# Mutational analysis of a minibinder against the UPF0102 protein GXX51_04460

The target was the bacterial UPF0102 protein GXX51_04460.

Target sequence: MTASSKNLGAQGEELAARYLSACGYVILERNYRSPGGEIDIIAQDGAATCFIEVKTRRSLAYGQPGEHITREKRRRIIRSAISYLSKRGAAAATRACRFDVVYVIFDGATPGDEPRIELVRNAFTL

Starting minibinder sequence: EDEELEKYLRIFQKIVSKETFTSFSLKMEKKDGNTRFYLTVNGKEYEFEVSEKYMQFAKNLFALLYLLYLEDKEEKQ

Computed backbone of the complex, before any changes:
Amino acid sequence: MTASSKNLGAQGEELAARYLSACGYVILERNYRSPGGEIDIIAQDGAATCFIEVKTRRSLAYGQPGEHITREKRRRIIRSAISYLSKRGAAAATRACRFDVVYVIFDGATPGDEPRIELVRNAFTL
Amino acid sequence: EDEELEKYLRIFQKIVSKETFTSFSLKMEKKDGNTRFYLTVNGKEYEFEVSEKYMQFAKNLFALLYLLYLEDKEEKQ
């Protein structure tokens, strides 16, 4: 069975969602699609609406936490965020927007294949 | 019913489709209980009359457009 590599991203996203919930985030949407791109997770953290990218990695690519999101990827995420806000209207009382990144790392160091999860809040620095 | 919202959506999607922002300015004017915004992007001016119902929504979208401009401006340096 070679389906494990195709499922790694789905596993990473599910783990990220659980981690975010444990951190007090309220998940609003997952796998939001728009003409300009996709957003993995949209959630609220207090008064902020967070547009969240999940990056899942294998231990074979060991040692690359904190990988930069390219400017092109940031543009696509911002375009998708605008699409989301446009479609949802102002019904949500969201006053601020923030962009977060969650790294999910399957490096094999933890018994039972527990990944390491790293949340970077406000990853799109102004 | 929400024809004004659909108008905003069309304009914002059109602006967002541009690959590079070279200029950005936003001006606000209050008139007759409504707020009017004058957005200039790449030399083109867009005018919005925004009711209080959609004010926070409009402000969120303008902030996101500004972020796109800042990303493009920094890339030119």
């Amino acid at each position: 069975m070679t389906a494990s590599s195709k499922n790694l991203g789905a596993q990473g996203e599910e783990l990220a969602a659980r981690y975010l919930s444990a951190c007090g985030y309220v998940i609003l949407e997952r796998n939001y699609r728009s003409p300009g791109g996709e957003i993995d997770i949209i959630a609220q953290d207090g008064a902020a609406t967070c547009f969240i990218e999940v990056k899942t990695r294998r231990s074979l690519a060991y040692g690359q936490p904190g990988e930069h999101i390219t400017r092109e990827k940031r543009r696509r995420i911002i375009r998708s965020a605008i699409s989301y806000l446009s479609k949802r209207g102002a019904a949500a009382a969201t006053r601020a927007c923030r962009f977060d990144v969650v790294y999910v790392i399957f490096d094999g160091a933890t018994p039972g294949d527990e990944p390491r999860i790293e949340l970077v809040r406000n990853a799109f620095t102004l | 019913e929400d024809e004004e919202l659909e108008k905003y959506l069309r304009i914002f999607q059109k602006i967002v489709s541009k690959e590079t922002f070279t200029s950005f300015s936003l001006k606000m004017e209050k008139k007759d209980g409504n707020t009017r915004f004058y957005l200039t992007v790449n030399g083109k001016e867009y005018e919005f009359e925004v009711s209080e119902k959609y004010m926070q929504f409009a402000k969120n979208l303008f902030a996101l457009l500004y972020l796109l401009y800042l990303e493009d401006k920094e890339e030119k340096q």

All structures and mutational effects were obtained by computation, and none was measured experimentally.

1. For the L67→M mutant, the predicted affinity held steady. In the binder's second helix, leucine lay against target I78 and L126, and the longer methionine reached target F99 and F124 as well. Either hydrophobic side chain apparently suited this nonpolar patch, and the starting design remained the reference, the best design so far and the parent of the next mutant.

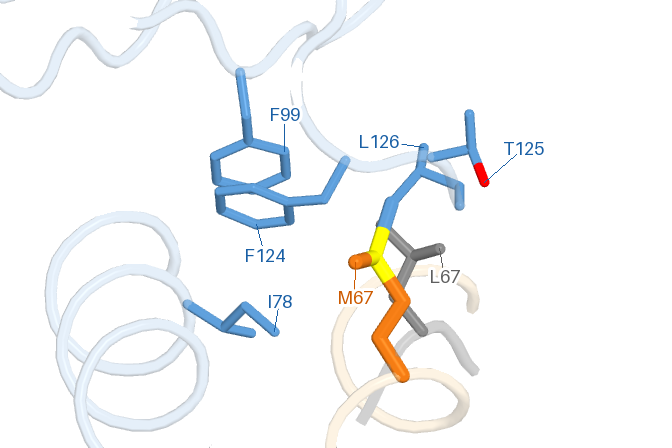
L67→M, with the old side chain in gray, the new one in orange, and target I78, F99, F124, T125 and L126 in blue. Throughout, dashed lines are the polar contacts of just the one model drawn; the text goes by what most predictions agree on, which may be fewer bonds.

2. In brief, the prediction for L9→N + V16→I + L67→M was much better. In the first helix, N9 added target K87 to the existing contact with S86. I16 kept the backbone hydrogen bond to target R79 and the contact with I82, while its extra carbon extended the packing to S83. Binder E19 gained a backbone hydrogen bond to target R75, although binder E74 and E75 lost their salt bridges. Since L67→M alone had been neutral, the gain probably required one or both first-helix mutations. All three entered the reference.

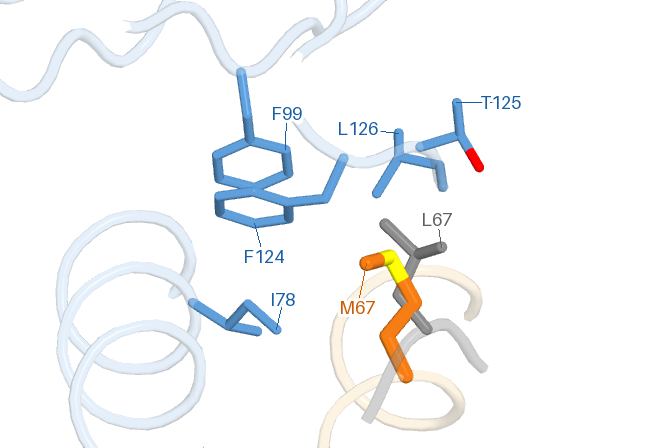
L67→M in the triple mutant, with target I78, F99, T125 and L126.

3. N9→A + Q56→E + M67→L weakened predicted binding. A9 no longer reached target K87, E56 only grazed target T94, and L67 gave up target F99 and T125. Binder Q13 also lost its hydrogen bond to target S86. Thinner contact along both helices may explain the decline, and none of the mutations was kept.

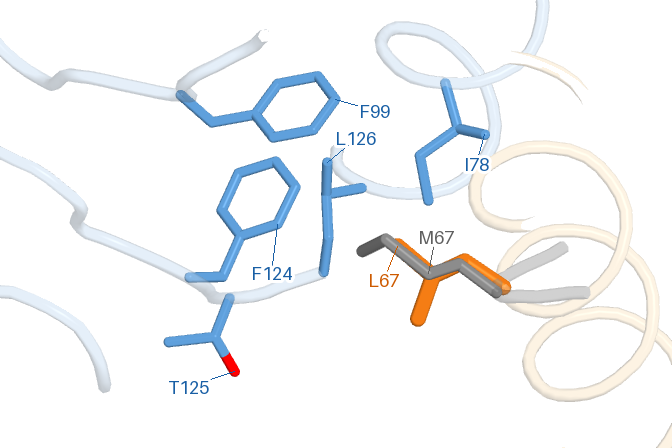
M67→L beside target I78, F99, T125 and L126.

4. For the binder carrying N60→Q, the modelled association was favored over the reference. This second-helix residue stayed against target C97 but lost its hydrogen bond to the backbone of target R95. Elsewhere, binder Q13 gained a hydrogen bond to the backbone of target S83, binder L64 reached target C97, and binder E74 recovered its salt bridge with target R71. The benefit of the longer amide thus seemed indirect. Q60 was carried forward.

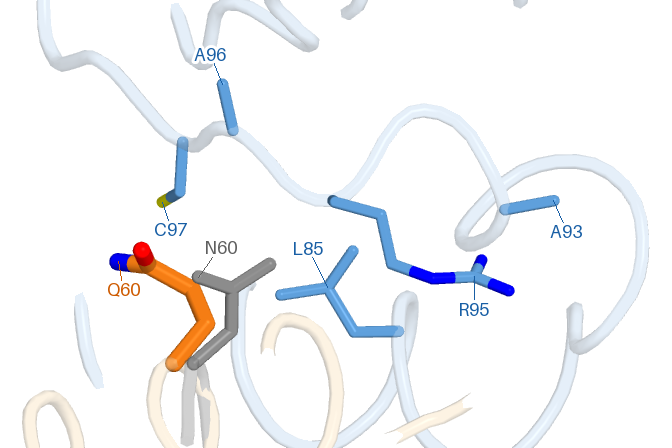
N60→Q near target L85, R95, A96 and C97.

5. Built from this reference, Q60→I + A63→K + K76→M was predicted to be the stronger binder. Whereas glutamine had rested on target C97 alone, I60 covered the stretch from T94 to C97. K63 lay against target L126, which alanine had scarcely reached, and binder Y66 joined it there. Position 76 made no lasting contact as either residue. Broader packing at 60 and 63 was the likeliest explanation, though no mutation was isolated. The triple mutant became the reference.

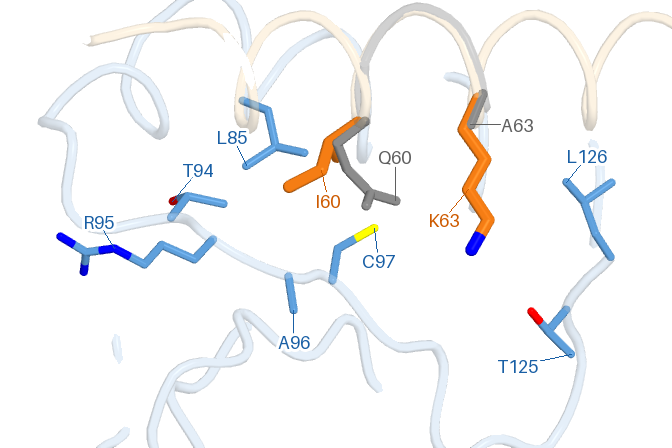
Q60→I and A63→K with target T94, R95, A96, C97 and L126.

6. For the S17→G + Y54→F + L61→I mutant, the computed affinity declined. G17 lost a faint contact with target R79, F54 remained peripheral in its loop, and I61 pressed more closely on target I82 and L85. However, binder F12 left target I82, and binder Q13 lost its hydrogen bonds to target S83 and S86. Glycine's flexibility or isoleucine's branching may have unsettled the first helix. The reference was retained.

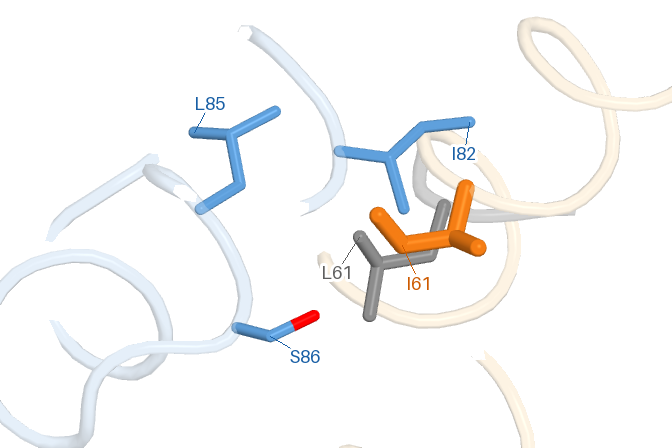
L61→I facing target I82, L85 and S86.

7. Q13→M + E71→K + E75→L greatly weakened predicted binding. M13 still touched the target but could not replace glutamine's hydrogen bonds to target S83 and S86. Near the end of the second helix, K71 exchanged a salt bridge with target R74 for a close approach of like charges, while L75 settled against target R71. Lost hydrogen bonds and repulsion probably both contributed, and the mutant was discarded.

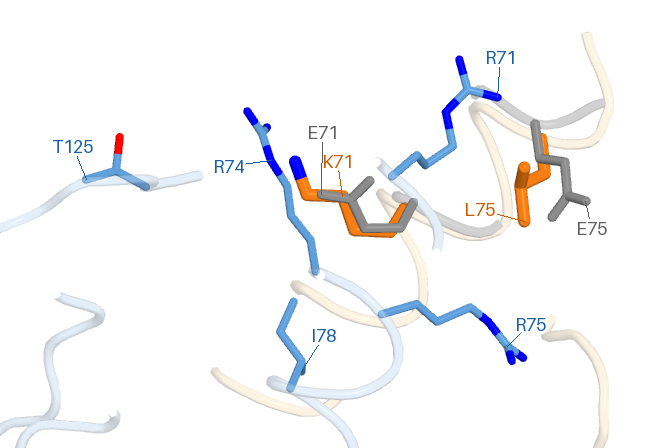
E71→K and E75→L near target R71, R74 and R75.

8. With N9→H + E19→L + L68→I, the modelled association was strongly disfavored relative to the reference. H9 formed a hydrogen bond to target S86 but lost K87, and I68 moved from target R75 to I78 while keeping R79. Loop residue 19 retained its bond to target R75, which ran through the binder backbone. Binder K63 and Y66 both came away from target L126. These scattered changes implicated no single mutation, and none was kept.

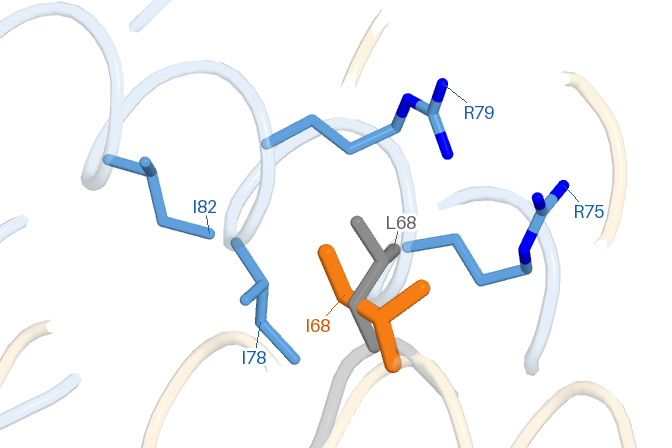
L68→I among target R75, I78, R79 and I82.

9. Derived from the same reference, F12→L + L64→F + E75→S was predicted to be the weaker binder. F64 kept leucine's contacts with target I82, C97 and F99 and added F51, I78, A81 and L85. Yet L12 only brushed target I82, where phenylalanine had packed, and binder Q13 and K18 lost their hydrogen bonds to the target. Position 75 stayed marginal. The additional central packing apparently did not offset losses along the first helix and its adjoining loop, and the reference stood.

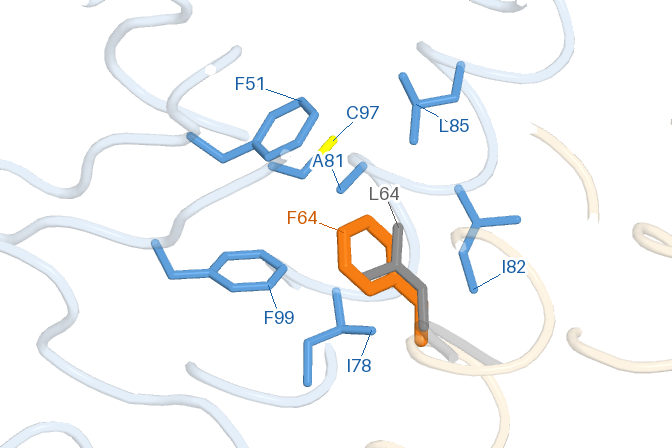
L64→F with target F51, I78, A81, I82, L85, C97 and F99.

10. For the N9→Y + Y54→I + I60→D mutant, the predicted affinity fell sharply. The binder shifted on the target, with Y9 leaving target K87 for L85 and I54 out of steady contact. D60 formed a hydrogen bond to the backbone of target C97 but abandoned T94, R95 and A96. Placing a carboxylate where isoleucine had packed probably carried a desolvation cost, although the bulky Y9 could also have displaced the binder. The mutant was set aside.

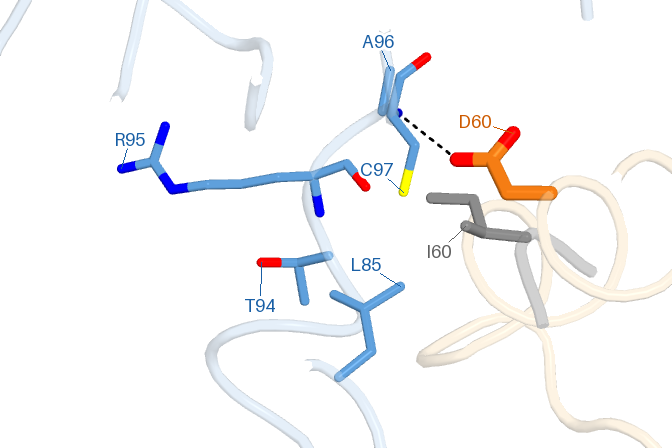
I60→D beside target T94, R95, A96 and C97.

11. In a word, the prediction for K18→T was neutral. This loop residue bonded to target R79 through its own backbone, which threonine offered just as lysine had. The side chain therefore appeared to matter little, and K18 was retained.

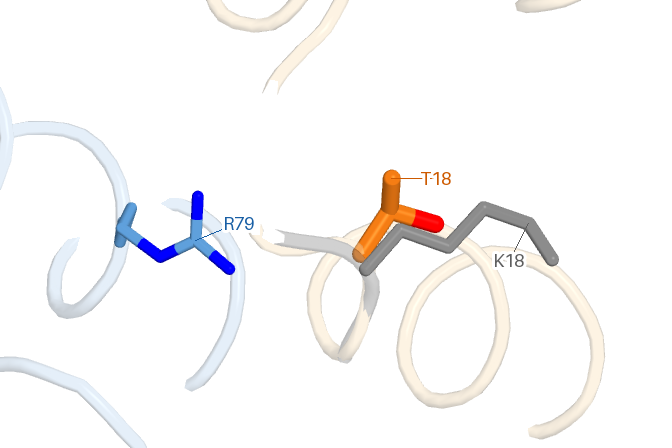
K18→T next to target R79.

12. L70→F weakened computed binding. Leucine in the second helix had only skimmed target L126, and phenylalanine found no stable partner on the target. The hydrogen bond from binder Q13 to the backbone of target S83 also disappeared. The local contacts did not readily explain the decline, and L70 was kept.

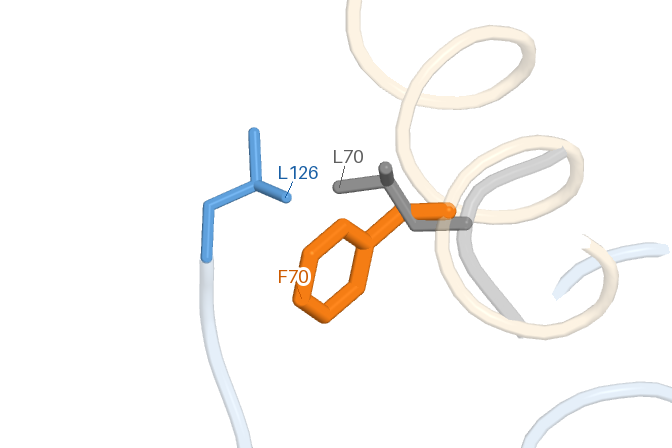
L70→F with target L126.

13. For the binder carrying F57→Y, the modelled association was on par with the reference. Early in the second helix, the ring remained against target L85 and gained a hydrogen bond to its backbone, while exchanging target G89 and A90 for A91. The new bond may simply have balanced the cost of desolvating a hydroxyl group. F57 stayed in the reference.

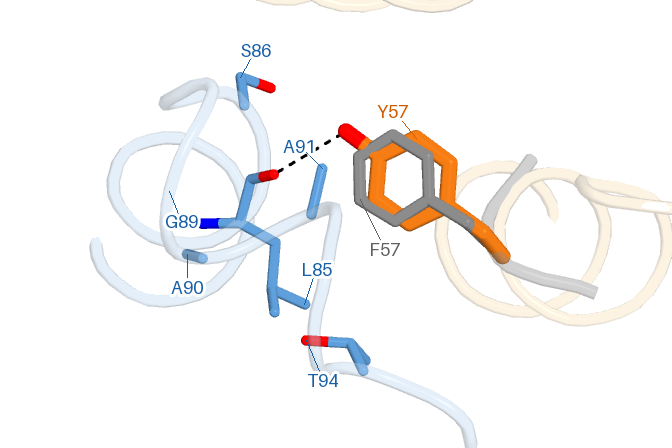
F57→Y near target L85, G89, A90 and A91.

14. Made from the reference, L5→I + M67→L + L68→E was predicted to be a far weaker binder. E68 formed salt bridges with target R75 and R79, against which leucine had packed, but the binder changed position. I5 spread beyond target A90, and residue 67 left the hydrophobic patch around target I78, F99 and L126 for R71, R74 and R75. Binder F12 also lost target I82. The new charge pairs seemingly failed to compensate for the lost nonpolar packing, and the mutations were dropped.

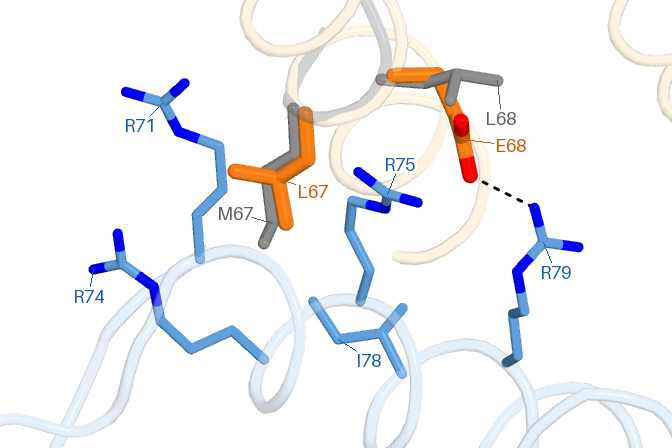
M67→L and L68→E with target R71, R74, R75, I78 and R79, the old binder superimposed on the new pose.

15. For the L65→P mutant, the expected affinity dropped steeply. Leucine had made only glancing contact with target I82, but the mutant could not be placed reliably on the target, so its contacts were uncertain. Proline lacks the amide hydrogen needed within a helix and probably distorted the second helix, which carried much of the interface. L65 was retained.

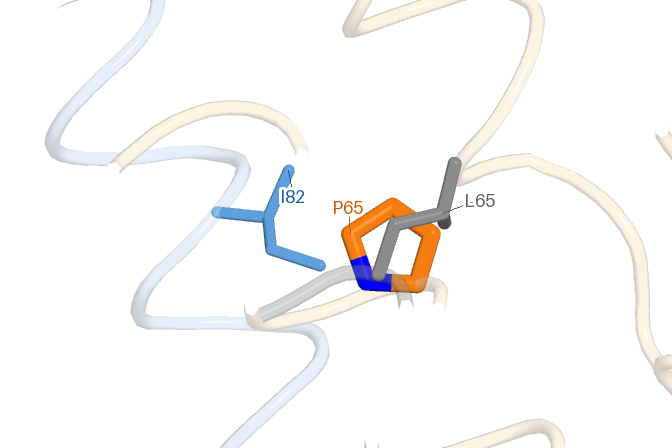
L65→P near target I82, with the mutant superimposed on the earlier design's pose.

16. Put briefly, the prediction for S17→W + I60→D + E71→Y was much worse. W17 reached target S34, P35 and G36, beyond the range of serine, but D60 kept only target C97. Y71 added target I78 and L126 at the expense of the salt bridge with R74, and binder M67 lost target F99 and T125. As in mutants 7 and 10, removal of E71 or I60 was a plausible cause, though neither was tested alone. The reference was unchanged.

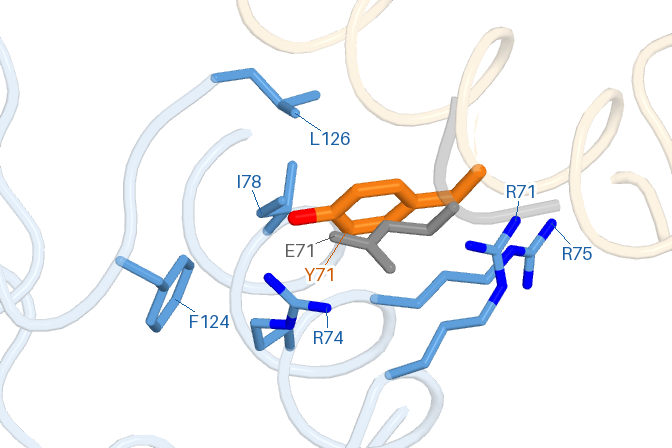
E71→Y among target R71, R74, R75, I78 and L126.

17. I16→Y + F57→Y + Y66→V markedly weakened predicted binding. Y16 kept its backbone bond to target R79 but lost S83, and the smaller V66 hardly reached target L126. Binder F12 left target I82, and binder Q13 lost its hydrogen bonds. Y57 stayed on target L85 and had been neutral alone, which pointed toward crowding at 16, lost coverage at 66, or both. Nothing was carried forward.

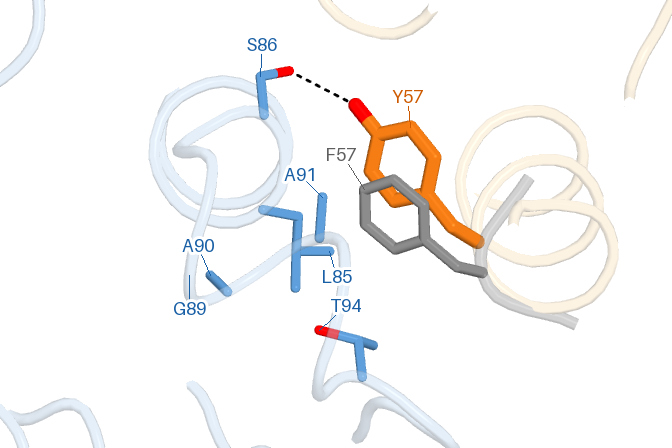
F57→Y in the triple mutant, with target L85, S86 and A91.

18. With Y54→Q + L70→D + E75→G, the computed association was strongly disfavored relative to the reference. Q54 and D70 lost faint contacts near target A90 and L126, respectively, while G75 still grazed target R71. Binder Q13 lost its bond to target S83. Such small changes did not account for so large an effect, although aspartate and glycine, both poor helix formers, might have frayed the end of the second helix. The mutant was discarded.

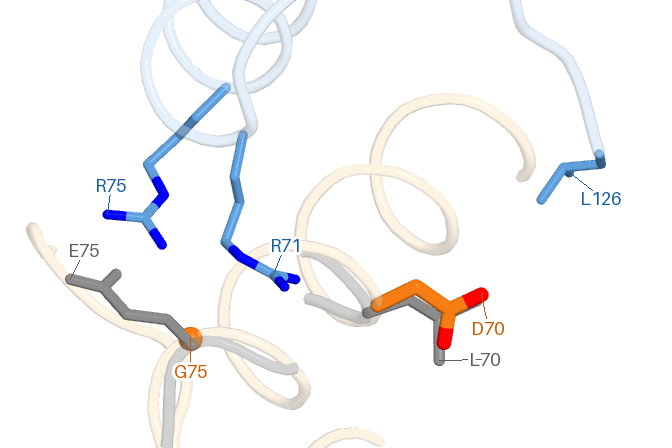
E75→G and L70→D with target R71, R75 and L126.

19. Built on the reference, F57→Y + I60→W + L70→Y was predicted to be a much weaker binder. Y57 made the same contacts as in the neutral single mutant. W60 bonded to the backbone of target R95 but lost T94, and binder L64 came away from target C97, suggesting that the indole was too large. Y70, like the unfavorable F70, had no steady target contact and may have contributed. The reference was kept.

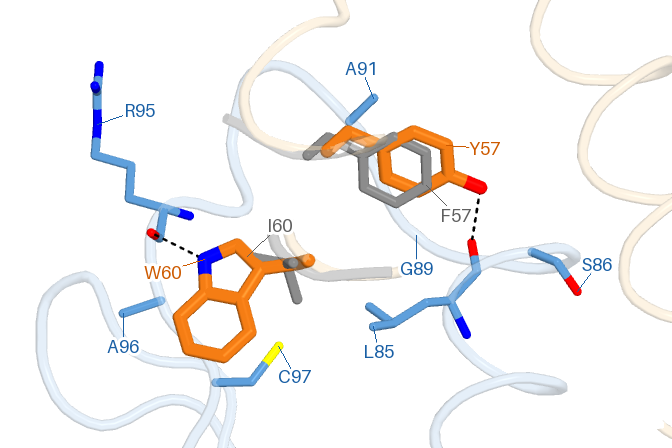
F57→Y and I60→W with target L85, A91, R95, A96 and C97.

The best design overall was mutant 5, which differed from the start by L9→N + V16→I + N60→I + A63→K + L67→M + K76→M. It was predicted to bind far better than the starting design, and its interface was modelled with confidence.

Final sequence: EDEELEKYNRIFQKIISKETFTSFSLKMEKKDGNTRFYLTVNGKEYEFEVSEKYMQFAKILFKLLYMLYLEDKEEMQ

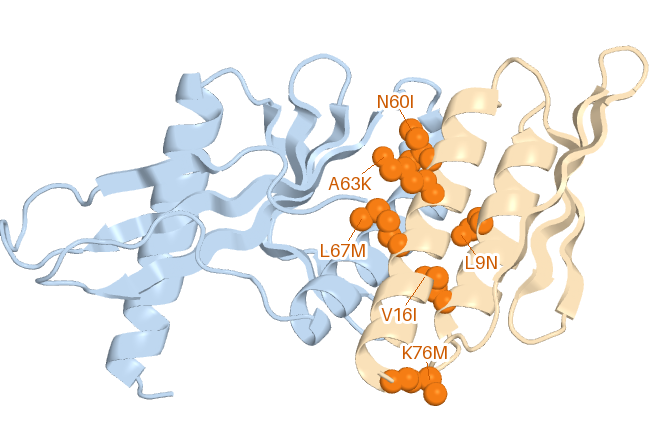
The final complex, with the target in pale blue, the binder in pale orange and the side chains that differ from the start as orange spheres.

Taken together, the predictions favored a binder with a hydrophobic face on its second helix: an aromatic ring at 57 against target L85, isoleucine at 60 along target T94 to C97, leucine at 64 on target I82 and F99, and methionine at 67 between target I78 and L126, where leucine had done equally well in the starting design. Binder K63 and Y66 further covered target L126. Toward the helix end, the favored design presented acidic E71, D72 and E74 to target R74, R75 and R71. In the first helix, it placed the amides N9 and Q13 near target S86 and K87, and the nonpolar F12 and I16 on target I82. The binder backbone at 16, 18 and 19 engaged target R79 and R75.

The predictions argued against proline at binder position 65 and an aromatic ring at 70. Less certainly, because the mutations came in combination, they disfavored aspartate or tryptophan at 60, added bulk at 16 or 64, glutamate at 68, and replacement of Q13 or E71. Additional contacts at one site generally did not help when the first helix lost its hydrogen bonds or the second its hydrophobic packing.